# Fitting a nanobody to a ribosome-associated protein

The site on this ribosome-associated protein posed a problem of mixed chemistry. Nonpolar side chains lay among acidic and basic ones, across helices and loops, so a binder had to cover greasy surface while compensating any charged group it deprived of water.

Target sequence: MSIGDDMIRLGQFLKLADVVEAGSAVKEVLASGTVRVNGEVETRRGRQLRPGDEVTLPGEQLRVG

Starting nanobody: QVQLVESGGGLVQAGGSLRLSCTASGRLPSDTFMAWFRQAPGKERDRVSAITPLGGITWYHDSVKGRFTISRDNAKNTVYLQMNSLKPEDTAVYYCAAFRFDDDDLSEIFLYWGQGTQVTVSS

Predicted complex (target, then binder):
Amino acid sequence: MSIGDDMIRLGQFLKLADVVEAGSAVKEVLASGTVRVNGEVETRRGRQLRPGDEVTLPGEQLRVG
Amino acid sequence: QVQLVESGGGLVQAGGSLRLSCTASGRLPSDTFMAWFRQAPGKERDRVSAITPLGGITWYHDSVKGRFTISRDNAKNTVYLQMNSLKPEDTAVYYCAAFRFDDDDLSEIFLYWGQGTQVTVSS
């Protein structure tokens, strides 16, 4: 296991960072292909994030941690 | 029933520091996120900071980033908010909250809220 079991999933992170207003919007935003994790398109809301990961969307650049 | 009890609030001059504590009176579920919120008069309650169940990942509102630090000590059932370089705009009632995410729709499910502690920053 990685250092600590302490993970946040991509969908949770987007909601916590207030870049989507509702949980139902998370699925749509991810399906659009505009969200990248460390430069790669990510469509899974369950993608586990770690400190230092970078999440990008149009107009947003977010770092985990 | 678990109760969250905040302490550490008070009156402080601008530029000063305070450390808030929030202690749970019983066991929290192991997947529990902790957060600090604040509510100034006439405003909505806003998220200030949040921390993952084991304390390894944190989130901060842009207005406090670089000045506030959230941490938790799970052995003591306590979450902290270190507030540095305080500004009059930080004046609010600060609330501790325990929450989890719904597995399906990712809504935040707030399990417990503290009673709030007043922070007043004078210019």

The structures and binding effects described here, however plausible, were computed and not measured. Residues are numbered sequentially along each chain, without an antibody scheme. Each mutant was made from, and compared with, the best design so far, called the incumbent.

## Leu54 to His

Leu54, in the binder's CDR2 loop, lay against target Asp5 and Asp6 and hydrogen-bonded to Asp6 through its backbone. The model suggested that histidine left affinity about where it was, and the starting design stayed. His54 kept both interactions with Asp6, so the lost contact with Asp5 probably mattered little.

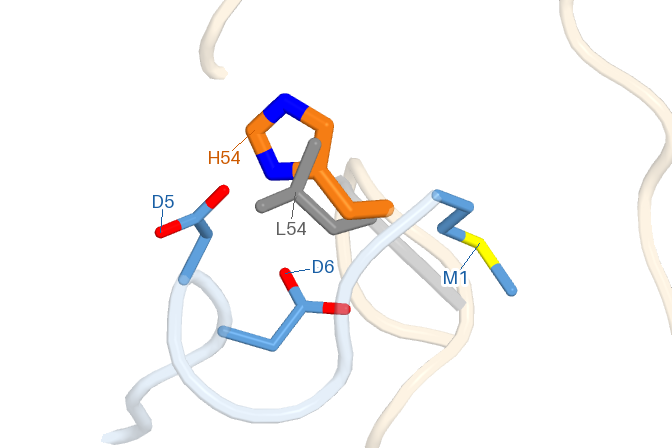
Binder Leu54 to His beside target Asp5 and Asp6, with the old side chain gray, the new one orange and target residues blue. Here and below, any dashes link polar atoms that lie close in one sampled model; some don't hold up in repeat predictions, and the text doesn't count them.

## Leu54 to Gly and Leu106 to Val

This mutant removed the same CDR2 side chain and shortened CDR3 Leu106, which touched target Gly11 and Val26. The target was predicted to find it a tighter partner, and it became the incumbent. Gly54 retained the backbone bond to Asp6, Val106 met target Gly11, Gln12 and Lys15, and binder Thr52 settled against target Ile8. Valine may have fitted the helix better, but neither mutation was tested alone.

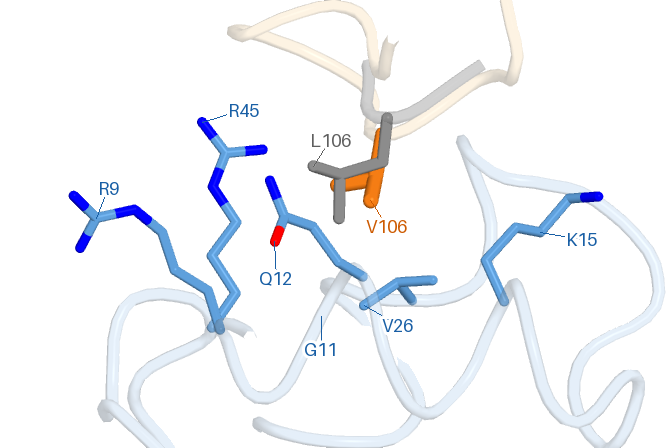
Binder Leu106 to Val among target Gly11, Gln12, Lys15 and Val26.

## Gly56 to Ser

Gly56 in CDR2 made a backbone hydrogen bond to target Asp6. In the computed complex, serine was an affinity-neutral change, and it was not kept. It added a hydrogen bond to Asp6, perhaps only replacing one with water.

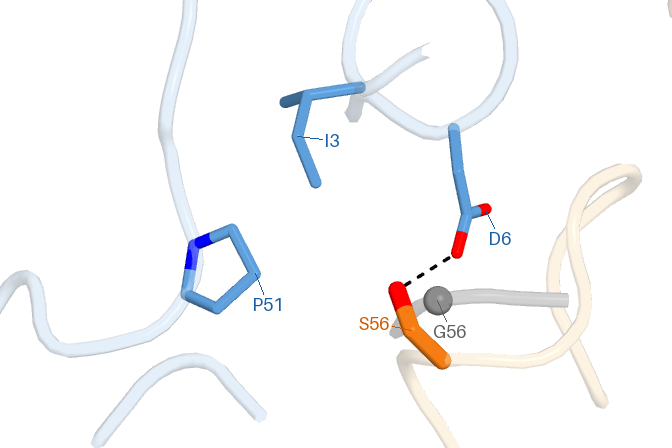
Binder Gly56 to Ser with target Ile3, Asp6 and Pro51.

## Thr52 to Lys

Thr52 in CDR2 rested against target Ile8. Lysine seemed, in the prediction, to hurt binding and was discarded. It hydrogen-bonded to the backbone of target Gly4, Asp5 and Met7, and contacts appeared elsewhere too. Confining a long, charged side chain may have cost more than these returned.

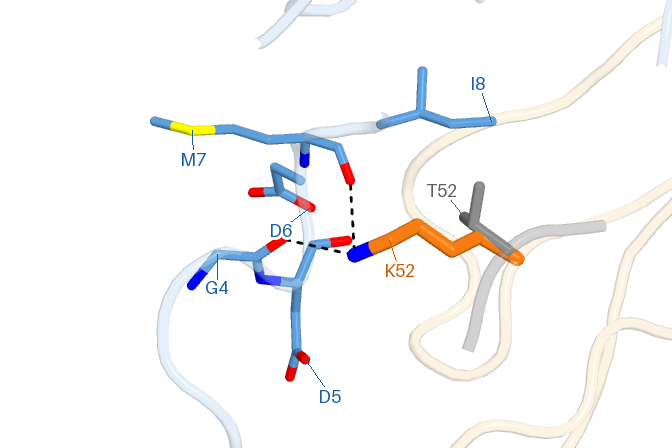
Binder Thr52 to Lys beside the target segment from Gly4 to Ile8.

## Gly56 to Leu

Binder Gly56, bonded through its backbone to target Asp6, next received a bulky nonpolar side chain. The model suggested essentially unaltered affinity, and the incumbent stood. Leu56 kept the bond and leaned on Asp6, implying that there was room here but little reward for filling it.

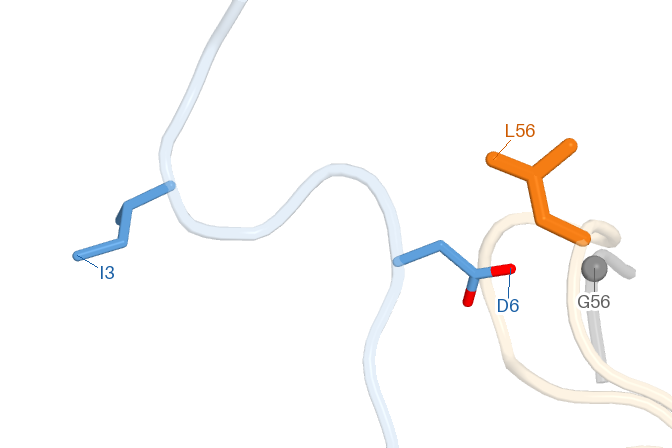
Binder Gly56 to Leu with target Ile3 and Asp6.

## Thr58 to Gln and Phe101 to Ser

Thr58 in CDR2 only grazed target Gly65, whereas Phe101 in CDR3 pressed against target Gln12. With both replaced, the nanobody was predicted to be a far looser partner and was dropped. No reliable bound arrangement emerged. Loss of the aromatic ring was a plausible cause, although this pair could not apportion the damage.

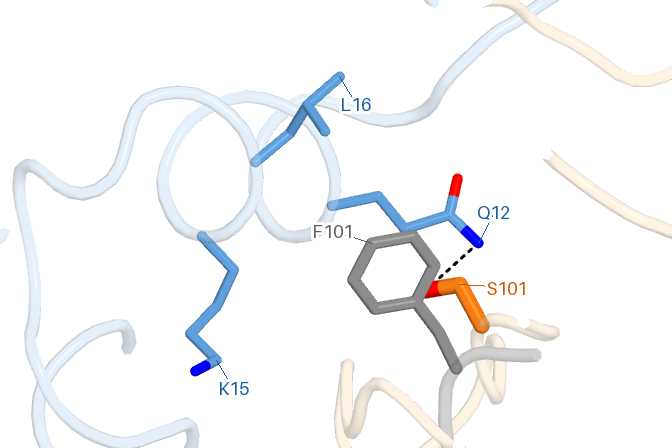
Binder Phe101 to Ser with target Gln12, Lys15 and Leu16.

## Phe101 to Leu

Here the binder's ring against target Gln12 was exchanged for leucine alone. This was computed to be a strongly affinity-reducing change, and phenylalanine stayed. Again the nanobody could not be placed with confidence. Nonpolar character was apparently insufficient, and the site probably needed the reach or flat face of the ring.

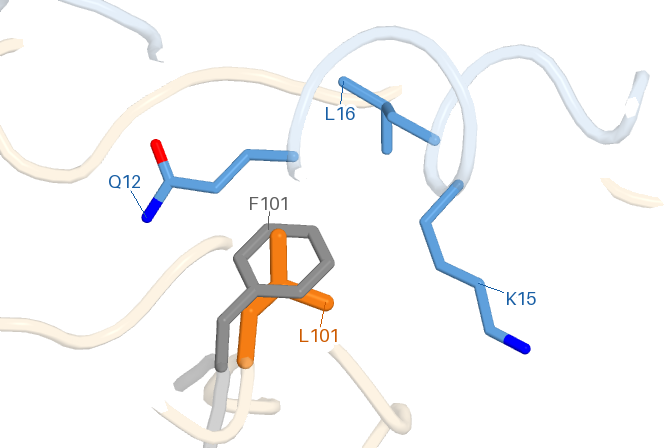
Binder Phe101 to Leu with target Gln12, Lys15 and Leu16.

## Phe33 to Met

Phe33 in CDR1 sat against target Ile8. Methionine appeared to weaken modelled binding and was rejected. It only brushed target Ile8 and Leu16, while binder Thr52 and Ile57 lost their contacts with target Ile8 and Val64, respectively. Despite gains elsewhere, including hydrogen bonds from binder Thr58 to target Gly65, a flexible chain seemed a poor substitute for the rigid ring.

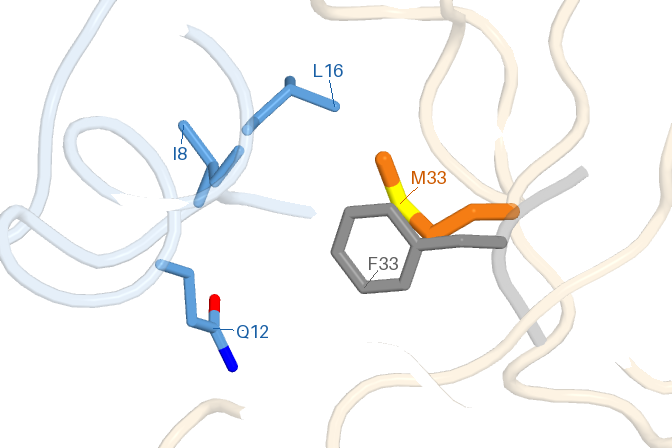
Binder Phe33 to Met with target Ile8, Gln12 and Leu16.

## Asp105 to Thr

Asp105 in CDR3 made only glancing contact with target Gly23 and Ser24. The model left affinity about the same with threonine, which was not adopted. Thr105 was equally peripheral, probably explaining the tolerance. A salt bridge formed between binder framework Arg47 and target Asp18, without evident net benefit.

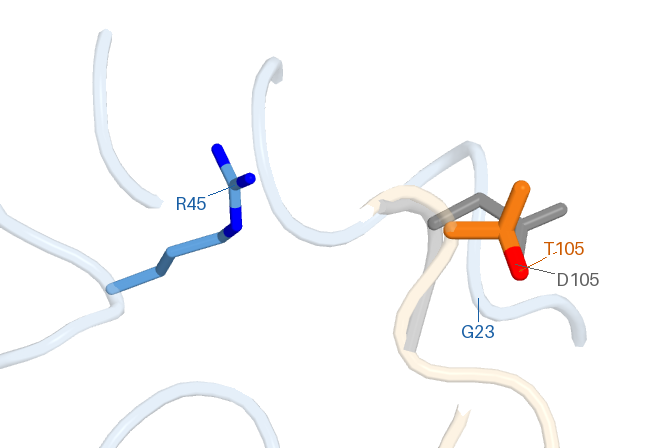
Binder Asp105 to Thr with target Gly23 and Arg45.

## Ile57 to Tyr

Ile57 in CDR2 nestled among target Met7, Ile8, Pro51 and Val64. With tyrosine there, the target was expected to find a practically unchanged partner, so isoleucine remained. Tyr57 kept Val64 but otherwise turned to target Phe13 and Leu16, apparently trading one nonpolar patch for a comparable one.

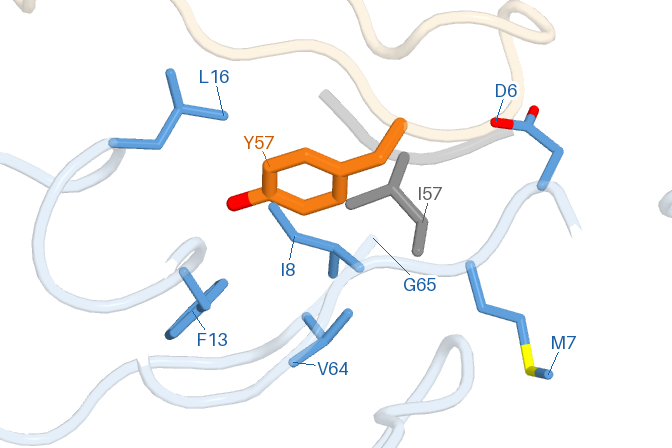
Binder Ile57 to Tyr among target Met7, Ile8, Phe13, Leu16 and Val64.

## Phe33 to Ala and Ser107 to Lys

These mutations removed the CDR1 ring from target Ile8 and put a positive charge at CDR3 Ser107, which had no persistent contact. Together they sharply reduced predicted affinity, and neither was kept. No trustworthy complex was obtained. Lost packing, repulsion from the target's basic residues, or both could have been responsible.

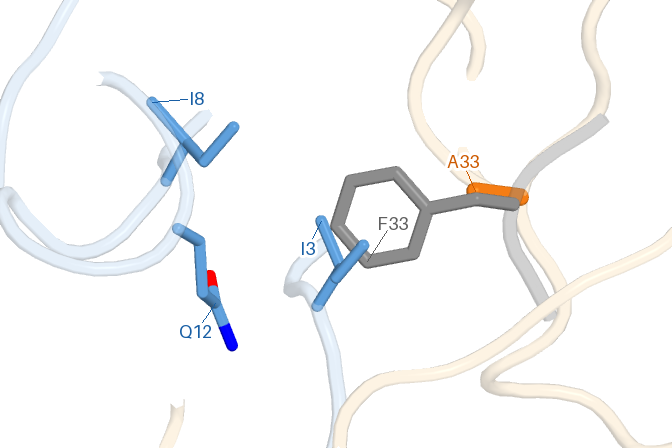
Binder Phe33 to Ala with target Ile3, Ile8 and Gln12.

## Val106 to Asp

Val106 in CDR3 touched target Gly11, Gln12 and Lys15. Aspartate seemed to help binding in the model, and this mutant became the incumbent. Asp106 stayed against Gly11 and Gln12 and formed a salt bridge with target Arg45, although binder Thr52 slipped off target Ile8. A carboxylate probably suited these basic surroundings better than either leucine or valine had.

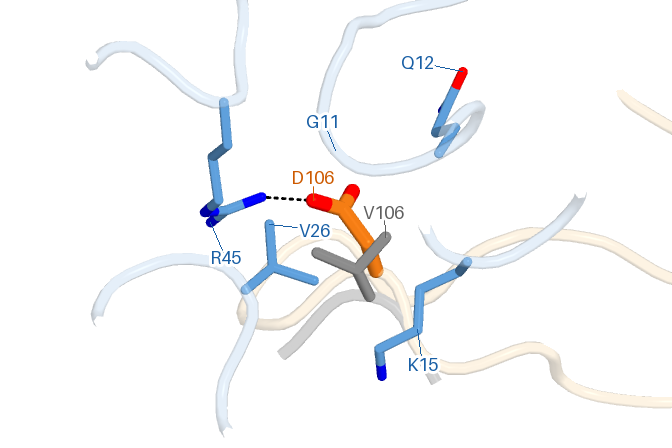
Binder Val106 to Asp among target Gly11, Gln12, Lys15 and Arg45.

## Gly56 to Asn

In the new incumbent, Gly56 still offered target Asp6 just a backbone hydrogen bond. The model suggested that asparagine left affinity much as before, and it was not carried forward. Asn56 added hydrogen bonding and packing with Asp6, which, as with serine and leucine, apparently bought little.

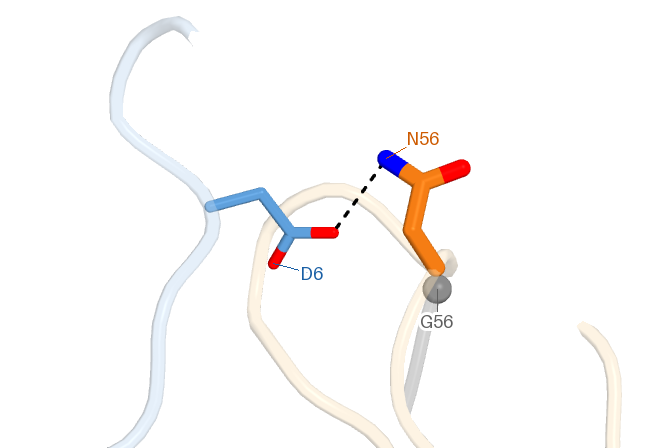
Binder Gly56 to Asn beside target Asp6.

## Thr52 to Asn

By now binder Thr52 merely skimmed target Asp5, Asp6 and Met7. With asparagine in its place, the nanobody was predicted to be a tighter partner and took over as incumbent. Asn52 hydrogen-bonded to Asp6 and the backbone of Met7, while binder Ala50 lost contact with target Leu16. The short, neutral amide plausibly satisfied this loop without the costs of lysine's length and charge.

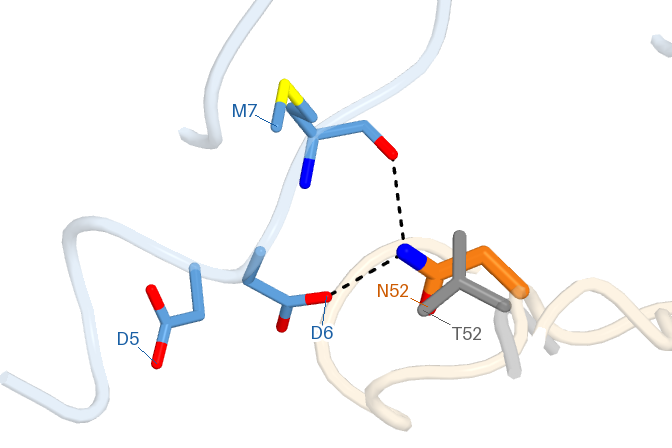
Binder Thr52 to Asn with target Asp5, Asp6 and Met7.

## Gly56 to Ser and Ser107 to Asp

Binder Gly56 held its backbone bond to target Asp6, and binder Ser107 lightly touched target Lys15. In the computed complex the double mutation was affinity-enhancing, and both changes were kept. Ser56 added hydrogen bonding and packing with Asp6, and Asp107 bonded to the backbone of target Gly23. Binder Arg47 and Glu108 formed salt bridges with target Asp18 and Lys15, respectively, and the backbone of binder Asp104 bonded to target Lys27. Serine's earlier neutrality pointed toward Asp107, but the background had changed, so the credit remained with the pair.

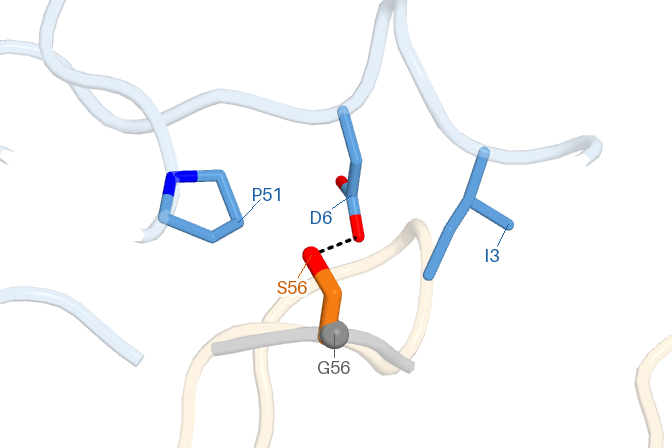
Binder Gly56 to Ser with target Ile3, Asp6 and Pro51.

## Phe33 to Pro

Binder Phe33, still against target Ile8, was replaced by proline. The mutation appeared to hurt predicted binding severely, and the incumbent was retained. Pro33 made no lasting target contact, binder Asn52 lost its bond to target Met7, and binder Arg47 left target Leu16 and approached the like charge of target Lys15. Loss of the ring, perhaps compounded by backbone strain, seemed to unsettle the wider interface.

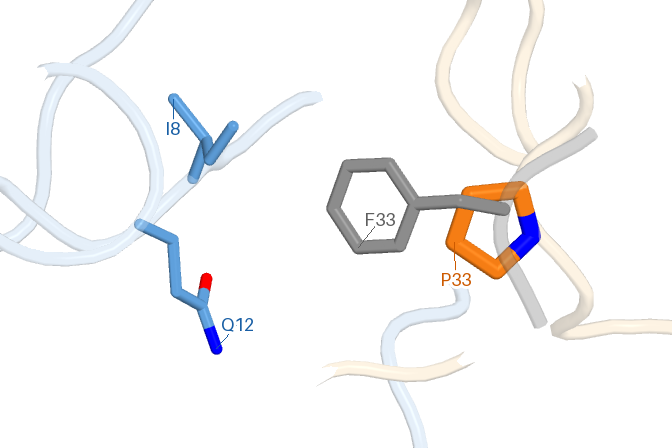
Binder Phe33 to Pro with target Ile8 and Gln12.

## What the target asked of a binder

The best design carried Thr52 to Asn, Leu54 to Gly, Gly56 to Ser, Leu106 to Asp and Ser107 to Asp. It was predicted to bind far better than the starting nanobody, through a confidently modelled interface.

Final sequence: QVQLVESGGGLVQAGGSLRLSCTASGRLPSDTFMAWFRQAPGKERDRVSAINPGGSITWYHDSVKGRFTISRDNAKNTVYLQMNSLKPEDTAVYYCAAFRFDDDDDDEIFLYWGQGTQVTVSS

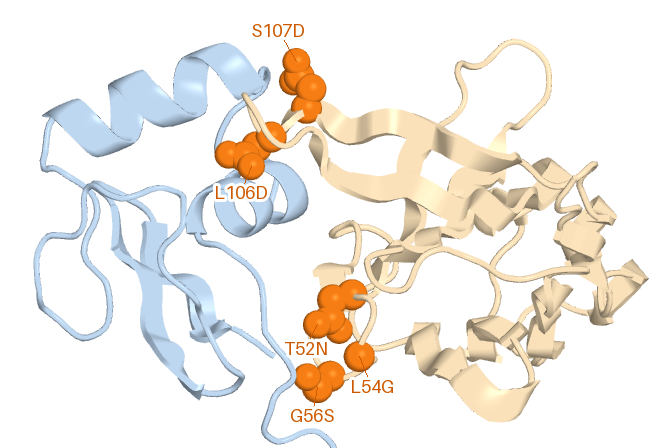
The final complex, with the target pale blue, the binder pale orange and side chains that differ from the start as orange spheres.

The predictions favored aromatic rings at binder positions 33 and 101, the first against target Ile8 and the second against target Gln12 and Leu16. Binder Ile57 and Trp59 covered further nonpolar surface, and tyrosine was tolerated at 57.

Around this packing, they favored short polar side chains matched to their neighbors. In CDR2, Asn52 and the backbone of residues 54 to 56 converged on target Asp6. In CDR3, Asp106 paired with target Arg9 and Arg45, Glu108 with target Lys15, and Asp107 with the backbone of target Gly23.

Single mutations at binder positions 54, 56 and 105 made little predicted difference. The changes to avoid were lysine at 52 and, above all, the loss of Phe33 or Phe101, since every mutant lacking either ring was predicted to bind less well.